Q: The binder is a nanobody, and its target is an AA1-like domain-containing protein from Amniculicola lignicola CBS 123094.

Target sequence: MKSFITAALIATALAAPANLEKRRSGTVTVFNNANYGGGSASFTIDLASDNKCRTLPAGIAGQVSSVRLLPTNSYVYCQLSATTNCDTSQGSTWFFSVDVPNLASSDYAFDNRAQSIWCSDNGA

Starting nanobody: QVQLVESGGGSVQAGGSLRLSCAASGSISSIYFMAWFRQAPGKGREGVAVIDKRTNYADAVKGRFTISQDNAKNTLYLQMNSLKPEDTAMYYCAALRRGTPFAPFGKDSNYDYWGQGTQVTVSS

Structure prediction before any mutation:
């Protein structure tokens, strides 16, 4: 299941042209291999939405090993959860505002566990 | 400059409850996350709970502890129920400024402001 498909293309396409003052929407990409490899899914953070939770697609749910946040300057913070609706009762990461190269590391201990992701901005 | 002052610690028997308070003062408009940490004797400081637009808890306290805040009083709370001897520790209030990136799982190096702590002792 952790084949390399399209992840790099999505990430490179997301060098989005918007200037800094228009970047109230960030892009978060989850990857099925560590170090931003393998298959991926990307989500645009919609700051106008009341619902900031995204259920991961079936092809990557339970198989996430790394996460990239764009822009890297922390307009976005996220949390991964082991439920499909961002409820944390079955486990979650803490909030993070940096790229996560390996969810298996002891700082996260969440490799292959994510079923949903919740993201927001820092209120800038 | 931000000042944080904890109160509400004390001694309680296992199964009991305590409510901790953290009063914040000074340049509080620069703060975007507040958190509780704890440090047991001979151990590193670990994250307990964090609040902003939603909450996050350490696994060891989920379902027993509740973080909340009263913005009118600039006060952070930690309601601690069903206390166990393992909860014995010095409890600290911490605050994170806008634009400071953070990693999860109780990384205290990212927090900018700290209180002096309040002791919680749970006897068996």
């Amino acid at each position: 299941m952790k084949s390399f498909i399209t992840a790099a293309l999505i990430a490179t396409a997301l060098a989005a042209p918007a200037n800094l003052e228009k970047r109230r929407s960030g892009t978060v990409t989850v990857f099925n291999n560590a170090n931003y490899g393998g298959g991926s899914a990307s989500f645009t953070i919609d700051l106008a939405s009341d619902n900031k939770c995204r259920t991961l697609p079936a092809g990557i749910a339970g198989q996430v090993s790394s996460v990239r946040l764009l822009p890297t300057n922390s307009y976005v913070y996220c949390q991964l959860s082991a439920t499909t609706n961002c409820d944390t009762s079955q486990g979650s990461t803490w909030f993070f505002s940096v790229d996560v190269p390996n969810l298996a590391s002891s700082d996260y201990a969440f490799d292959n566990r994510a079923q949903s992701i919740w993201c927001s901005d820092n209120g800038a | 400059q931000v000042q944080l002052v904890e109160s509400g610690g004390g001694s309680v028997q296992a199964g009991g409850s305590l409510r901790l308070s953290c009063a914040a003062s000074g340049s509080i408009s620069s703060i975007y996350f507040m958190a509780w940490f704890r440090q047991a004797p001979g151990k590193g400081r670990e994250g307990v709970a964090v609040i902003d637009k939603r909450t996050n808890y350490a696994d060891a306290v989920k379902g027993r502890f509740t973080i909340s805040q009263d913005n009118a009083k600039n006060t952070l709370y930690l309601q601690m129920n069903s206390l166990k001897p393992e909860d014995t520790a010095m409890y600290y209030c911490a605050a994170l400024r806008r634009g400071t990136p953070f990693a999860p799982f109780g990384k205290d190096s990212n927090y900018d402001y700290w209180g002096q702590g309040t002791q919680v002792t749970v006897s068996s």

How do they fit together?

A: All structures and binding effects here are computed; none of these binders has been made or tested. Numbering is sequential along each chain, not by an antibody scheme.

The nanobody's CDR2 and CDR3 loops gather around the target's aromatic W94 and F95. CDR2 also reaches target Q79, W118 and D121, while CDR3 hydrogen-bonds to S97 and forms a salt bridge with D107. CDR1 rests against target Y77 and N122.

Q: What do the substitutions N56A and F105A do?

A: Binder N56, in CDR2, hydrogen-bonds to target Q79 and F95 and lies against W94 and F95. Binder F105, in CDR3, only grazes W94. Predicted binding is greatly improved, and this design becomes the running best. A56 keeps the W94 contact, while A105 sits against F95 and forms a backbone-to-backbone hydrogen bond with it. Smaller side chains probably let the loops settle closer, though neither substitution can be credited alone.

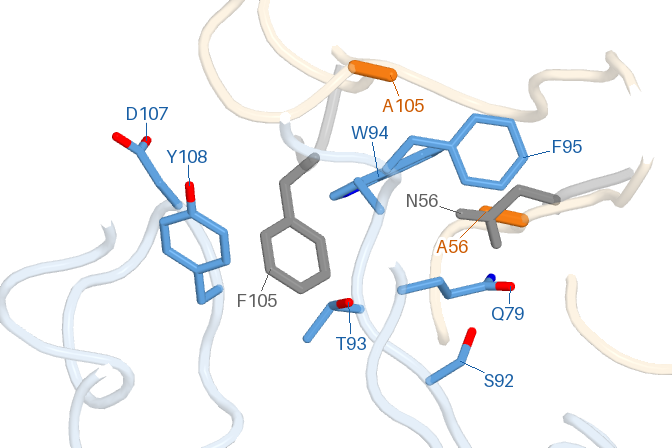
N56A and F105A near target Q79, W94 and F95, with old side chains gray, new ones orange and target residues blue. The close-ups each come from a single predicted structure, whose polar contacts are dashed; the discussion ignores those that don't recur across predictions.

Q: What about V50E with Y57L?

A: Both are in CDR2, where V50 rests on target W94 and F95, and Y57 brushes W94. Computed binding goes down sharply. The new residues touch the same partners, but binder A105 loses its packing on F95. Pressing a charged glutamate against aromatic rings is a plausible cause.

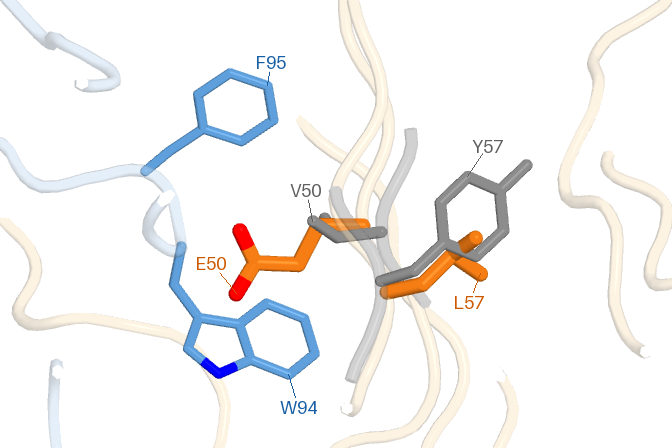
V50E and Y57L beside target W94 and F95.

Q: And K53I, R98Q, F102N and A103Y?

A: In CDR2, K53 contacts target W118, S120 and D121, the last through a salt bridge. In CDR3, R98 grazes target G123, A103 skims F95, F96 and V98, and F102 lies across Y77 and F95 to S97, hydrogen-bonding to S97. The set is predicted to be deleterious. I53 keeps only W118, N102 merely brushes target V98, and Q98 and Y103 make glancing contacts. Losing the hydrophobic anchor at 102 or the salt bridge could explain it.

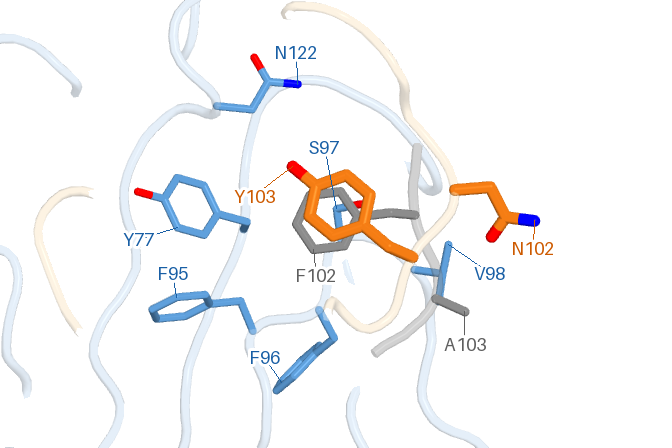
F102N and A103Y with target Y77, F95, F96, S97 and V98.

Q: How does F33L fare?

A: Binder F33, in CDR1, now leans on target F95. The substitution is predicted to strengthen binding and is carried into the running best. Leucine keeps that contact, and binder G99 gains a backbone hydrogen bond with target N122. The smaller hydrophobic side chain may give CDR3 room to settle.

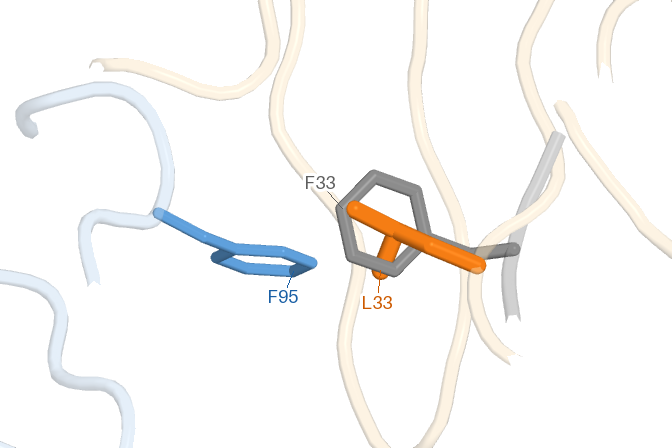
F33L next to target F95.

Q: What happens with A56F and A105K?

A: Binder A56 touches target W94, and A105 packs and hydrogen-bonds with F95. The pair is strongly disfavored by the calculation. No reliable bound arrangement emerges, so contacts cannot explain the result, though added bulk or charge could be responsible.

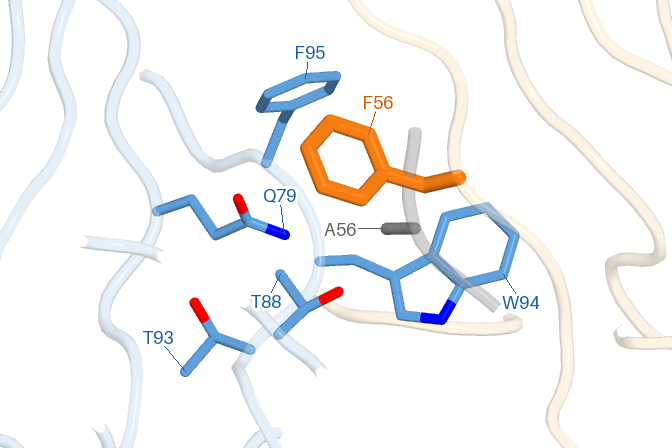
A56F with target Q79, T88, W94 and F95.

Q: And Y32Q with D52F?

A: Y32 in CDR1 rests on target N122, and D52 in CDR2 hydrogen-bonds to Y77. Predicted binding is essentially unchanged, so the running best stays. Q32 bonds to the N122 backbone and F52 spreads over Y77, F95 and N122. Those gains may be offset by the loss of binder L33's packing and G99's hydrogen bond.

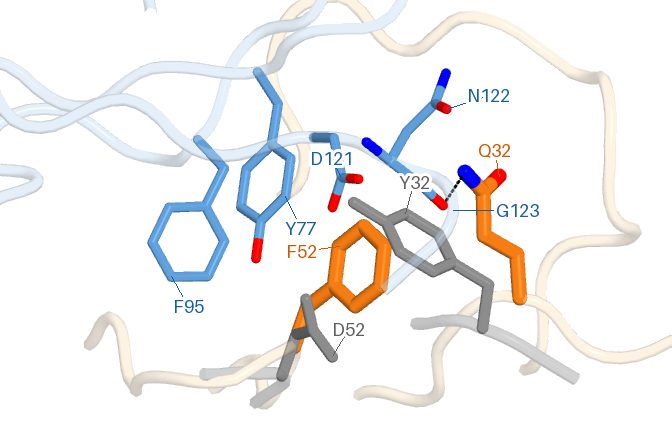
Y32Q and D52F near target Y77, F95 and N122.

Q: What if A56F comes with G106S?

A: Binder A56 sits against target W94, which G106 in CDR3 scarcely reaches. This pair is predicted to be neutral and is not kept. F56 covers target T88 and S92 to F95, and binder S106 meets W94, but binder K53 and T55 each lose a hydrogen bond. Position 56 can apparently hold a ring, which casts suspicion on A105K in the earlier pairing.

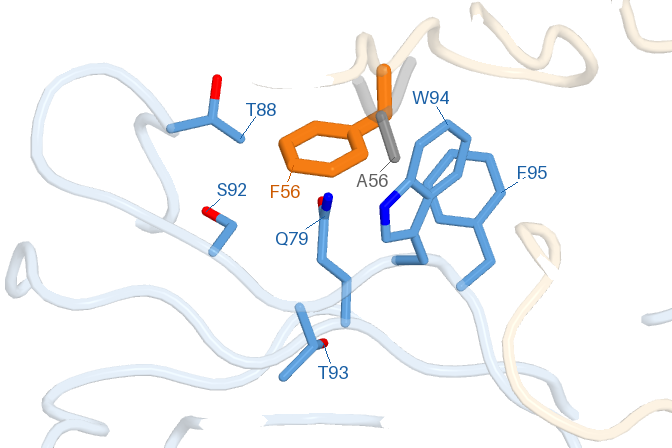
A56F among target T88, S92, T93, W94 and F95.

Q: How about R54H and A103F?

A: R54, in CDR2, hydrogen-bonds to target Q79 and the C86 backbone and lies on F95 and W118. Binder A103 has only its glancing contacts. Predicted binding is much reduced. H54 bonds to Q79 and W118 but no longer reaches C86, and F103 presses on target V98. Binder K53 also loses W118 and S120. Shorter reach at 54 or bulk at 103 may unsettle the loops.

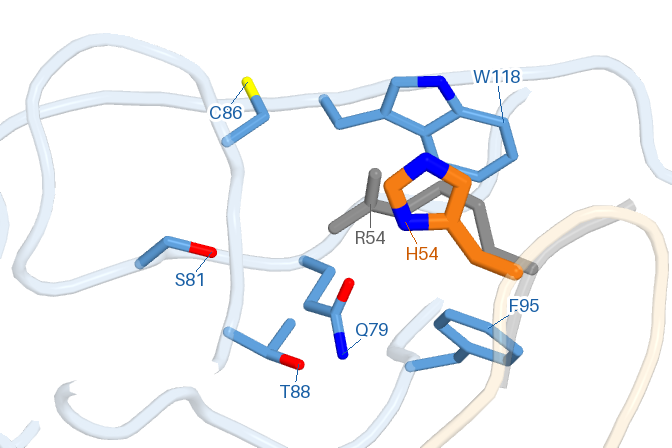
R54H with target Q79, C86, F95 and W118.

Q: What do A56N and A105S give?

A: These alanines sit on target W94 and F95, respectively. Computed binding goes down. N56 hydrogen-bonds to target S92 and T93, and S105 adds a bond to the F95 backbone, while binder L33 loses F95 and T55 loses Q79. The new bonds may not repay the cost of stripping water from polar groups beside aromatic rings.

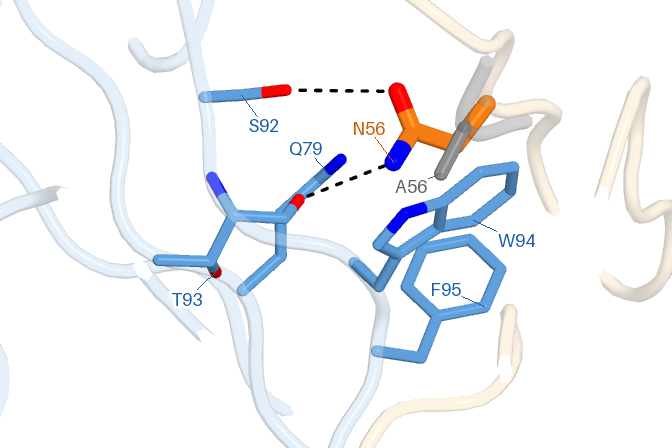
A56N near target Q79, S92, T93, W94 and F95.

Q: And Y32S with F102L?

A: Binder Y32 touches target N122, and F102 spans Y77 and F95 to S97. The calculation neither favors nor disfavors the pair, and the running best stands. S32 makes no lasting contact, while L102 retains Y77, F95, F96 and the hydrogen bonds to S97. Since the asparagine variant lost these, position 102 seems to need hydrophobicity more than a ring.

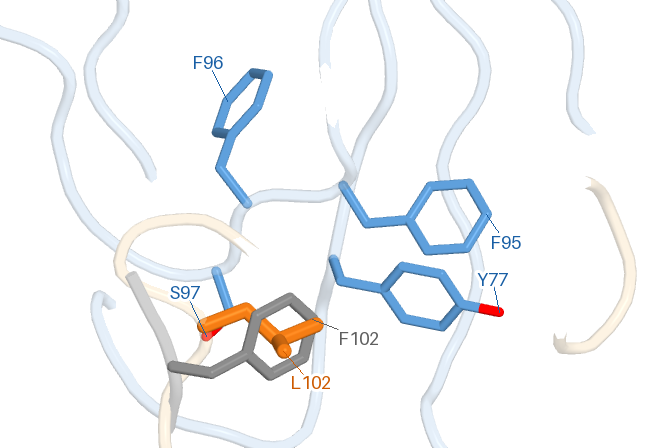
F102L against target Y77, F95, F96 and S97.

Q: What about V50L, R54K, Y57S and P104D?

A: Binder V50 and Y57 face target W94, with V50 also on F95, and R54 links Q79, C86, F95 and W118. P104, in CDR3, rests on target W94, D107 and Y108. The set is predicted to weaken binding severely. L50 keeps its partners, but K54 and S57 have no stable ones, and D104 makes only faint contacts. Lysine evidently does not reproduce arginine's network, and D104 may be repelled by target D107.

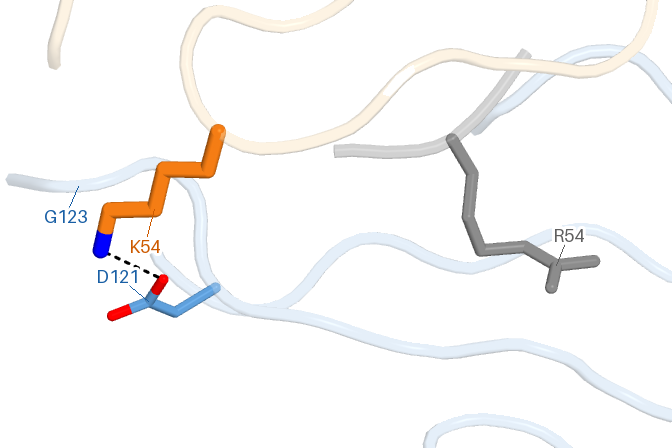
R54K with target D121 and G123, the old binder laid onto the new pose.

Q: What does A105M do alone?

A: Binder A105 lies against target F95, bonded backbone to backbone. The substitution is predicted to be strongly deleterious. Methionine keeps both interactions, but binder L33, G99 and P104 lose contacts with target F95, N122 and W94, respectively. Even a hydrophobic side chain seems to disturb its neighbors if it is too long for this spot.

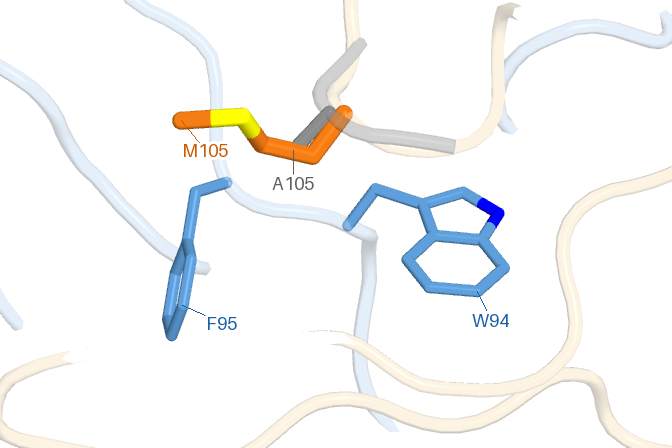
A105M beside target W94 and F95.

Q: And P104W?

A: Binder P104 touches target W94, D107 and Y108. Predicted binding is about the same, so proline stays. Tryptophan keeps all these partners and hydrogen-bonds to D107, but binder K107 loses its salt bridge to that residue. One interaction probably substitutes for the other.

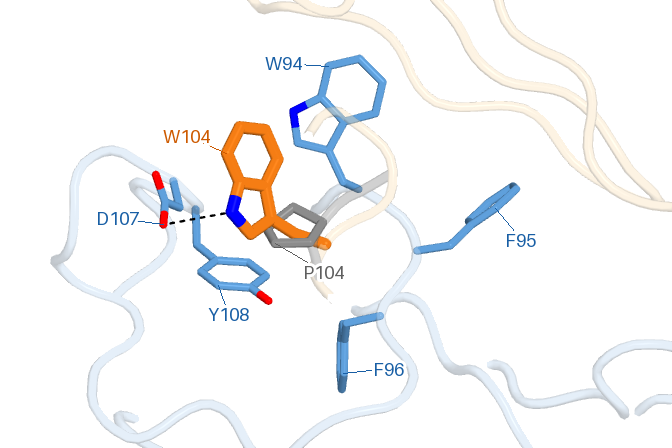
P104W with target W94, D107 and Y108.

Q: How does A105K fare on its own?

A: It replaces the alanine nestled against target F95. Computed binding drops steeply. K105 loses F95 and only skims target W94, S106 and D107, while binder F102 loses its backbone-to-backbone bond with S97. A long, charged side chain likely displaces CDR3, which could also account for the result with A56F.

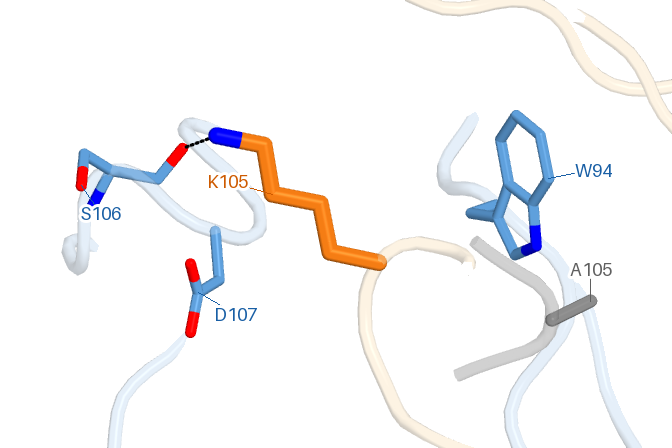
A105K with target W94, S106 and D107, the old binder laid onto the new pose.

Q: What about R98F?

A: Binder R98 now rests on target G123, near the chain's end. The substitution is disfavored by the calculation. F98 touches both N122 and G123, but binder G99 loses its backbone bond to N122. That bond may be worth more than the extra packing.

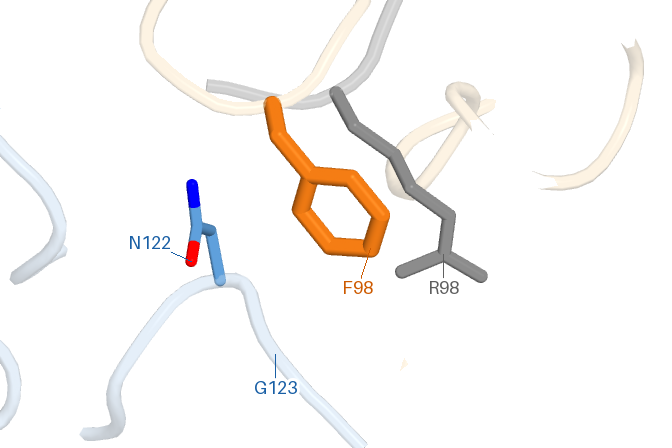
R98F next to target N122 and G123.

Q: And I28T, Y32L, R54Y and G106S?

A: In CDR1, I28 has no stable contact and Y32 touches target N122. Binder R54 links Q79, C86, F95 and W118, and G106 grazes W94. The set is predicted to be beneficial and becomes the running best. Y54 lies along target C86, D87, T88 and W118, L32 meets Y77 and N122, and binder S106 touches W94. T28 remains out of contact, and binder T100 gains a hydrogen bond to N122. Tyrosine's broad ring may replace arginine's bonds with packing, but its contribution is not isolated.

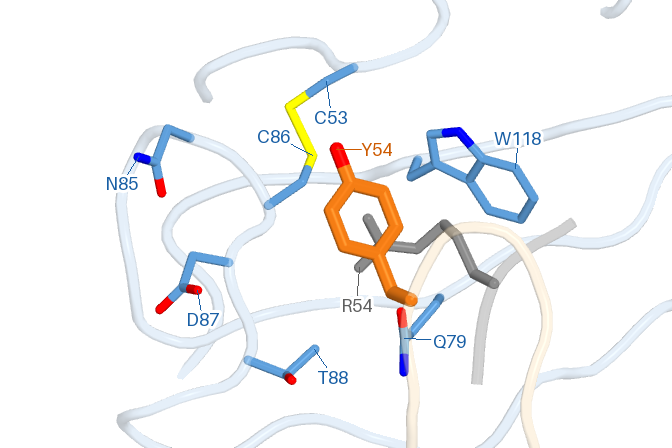
R54Y with target Q79, C86, D87, T88 and W118.

Q: What do I51L, D52P, G99P and A103M do?

A: In CDR2, I51 brushes target F95, and D52 bonds to Y77 and touches F95. In CDR3, G99 bonds to the N122 backbone and A103 skims F95, F96 and V98. Predicted binding is greatly reduced, and the running best stays. No dependable pose leaves contacts to interpret, but proline restricts the backbone and lacks an amide hydrogen, so either proline might disrupt its loop.

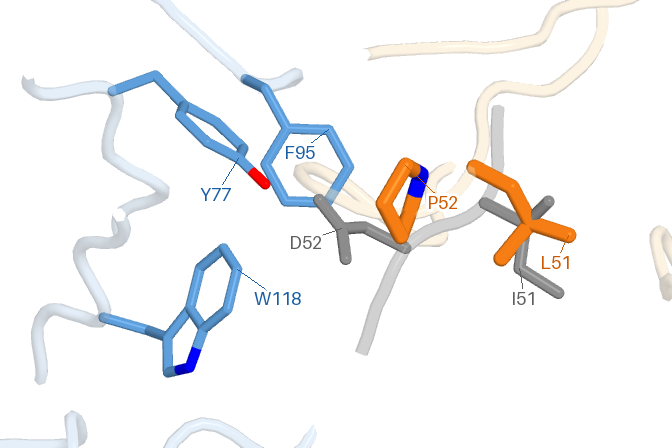
I51L and D52P with target Y77, F95 and W118, the variant laid onto the earlier design's pose.

Q: Which design is best overall?

A: The one carrying I28T, Y32L, F33L, R54Y, N56A, F105A and G106S. Its interface is modelled with confidence, and its predicted binding is far stronger than the starting design's.

Final sequence: QVQLVESGGGSVQAGGSLRLSCAASGSTSSILLMAWFRQAPGKGREGVAVIDKYTAYADAVKGRFTISQDNAKNTLYLQMNSLKPEDTAMYYCAALRRGTPFAPASKDSNYDYWGQGTQVTVSS

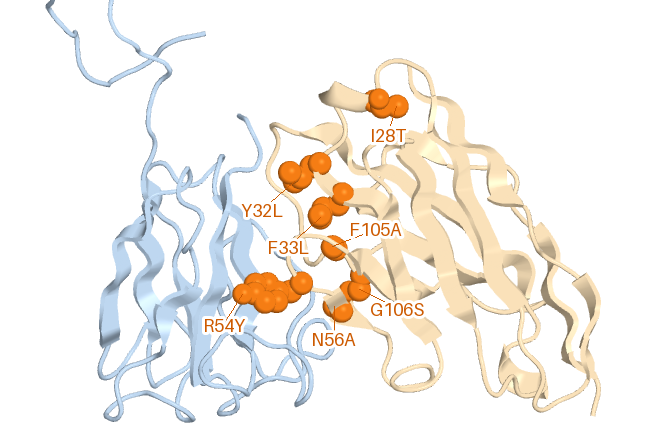
The whole final complex, with the target pale blue, the binder pale orange and side chains that differ from the start as orange spheres.

Q: What does this target want from a binder?

A: The predictions favor a close, largely hydrophobic fit around target W94 and F95, secured by backbone hydrogen bonds to F95, S97 and N122. On the binder, the clearest preferences are alanine at 105 and leucine over phenylalanine at 33. The favored designs also have valine at 50, alanine at 56, a hydrophobic residue at 102, and tyrosine or arginine at 54, reaching target C86 and W118. Binder positions 32 and 104 appear more tolerant.

The calculation disfavors long side chains at binder 105 and phenylalanine at 98. On less direct evidence from combined substitutions, it also argues against acids at 50 or 104, asparagine at 102, histidine or lysine at 54, and proline at 52 or 99. Added contacts seem to help little when they cost a neighbor its own.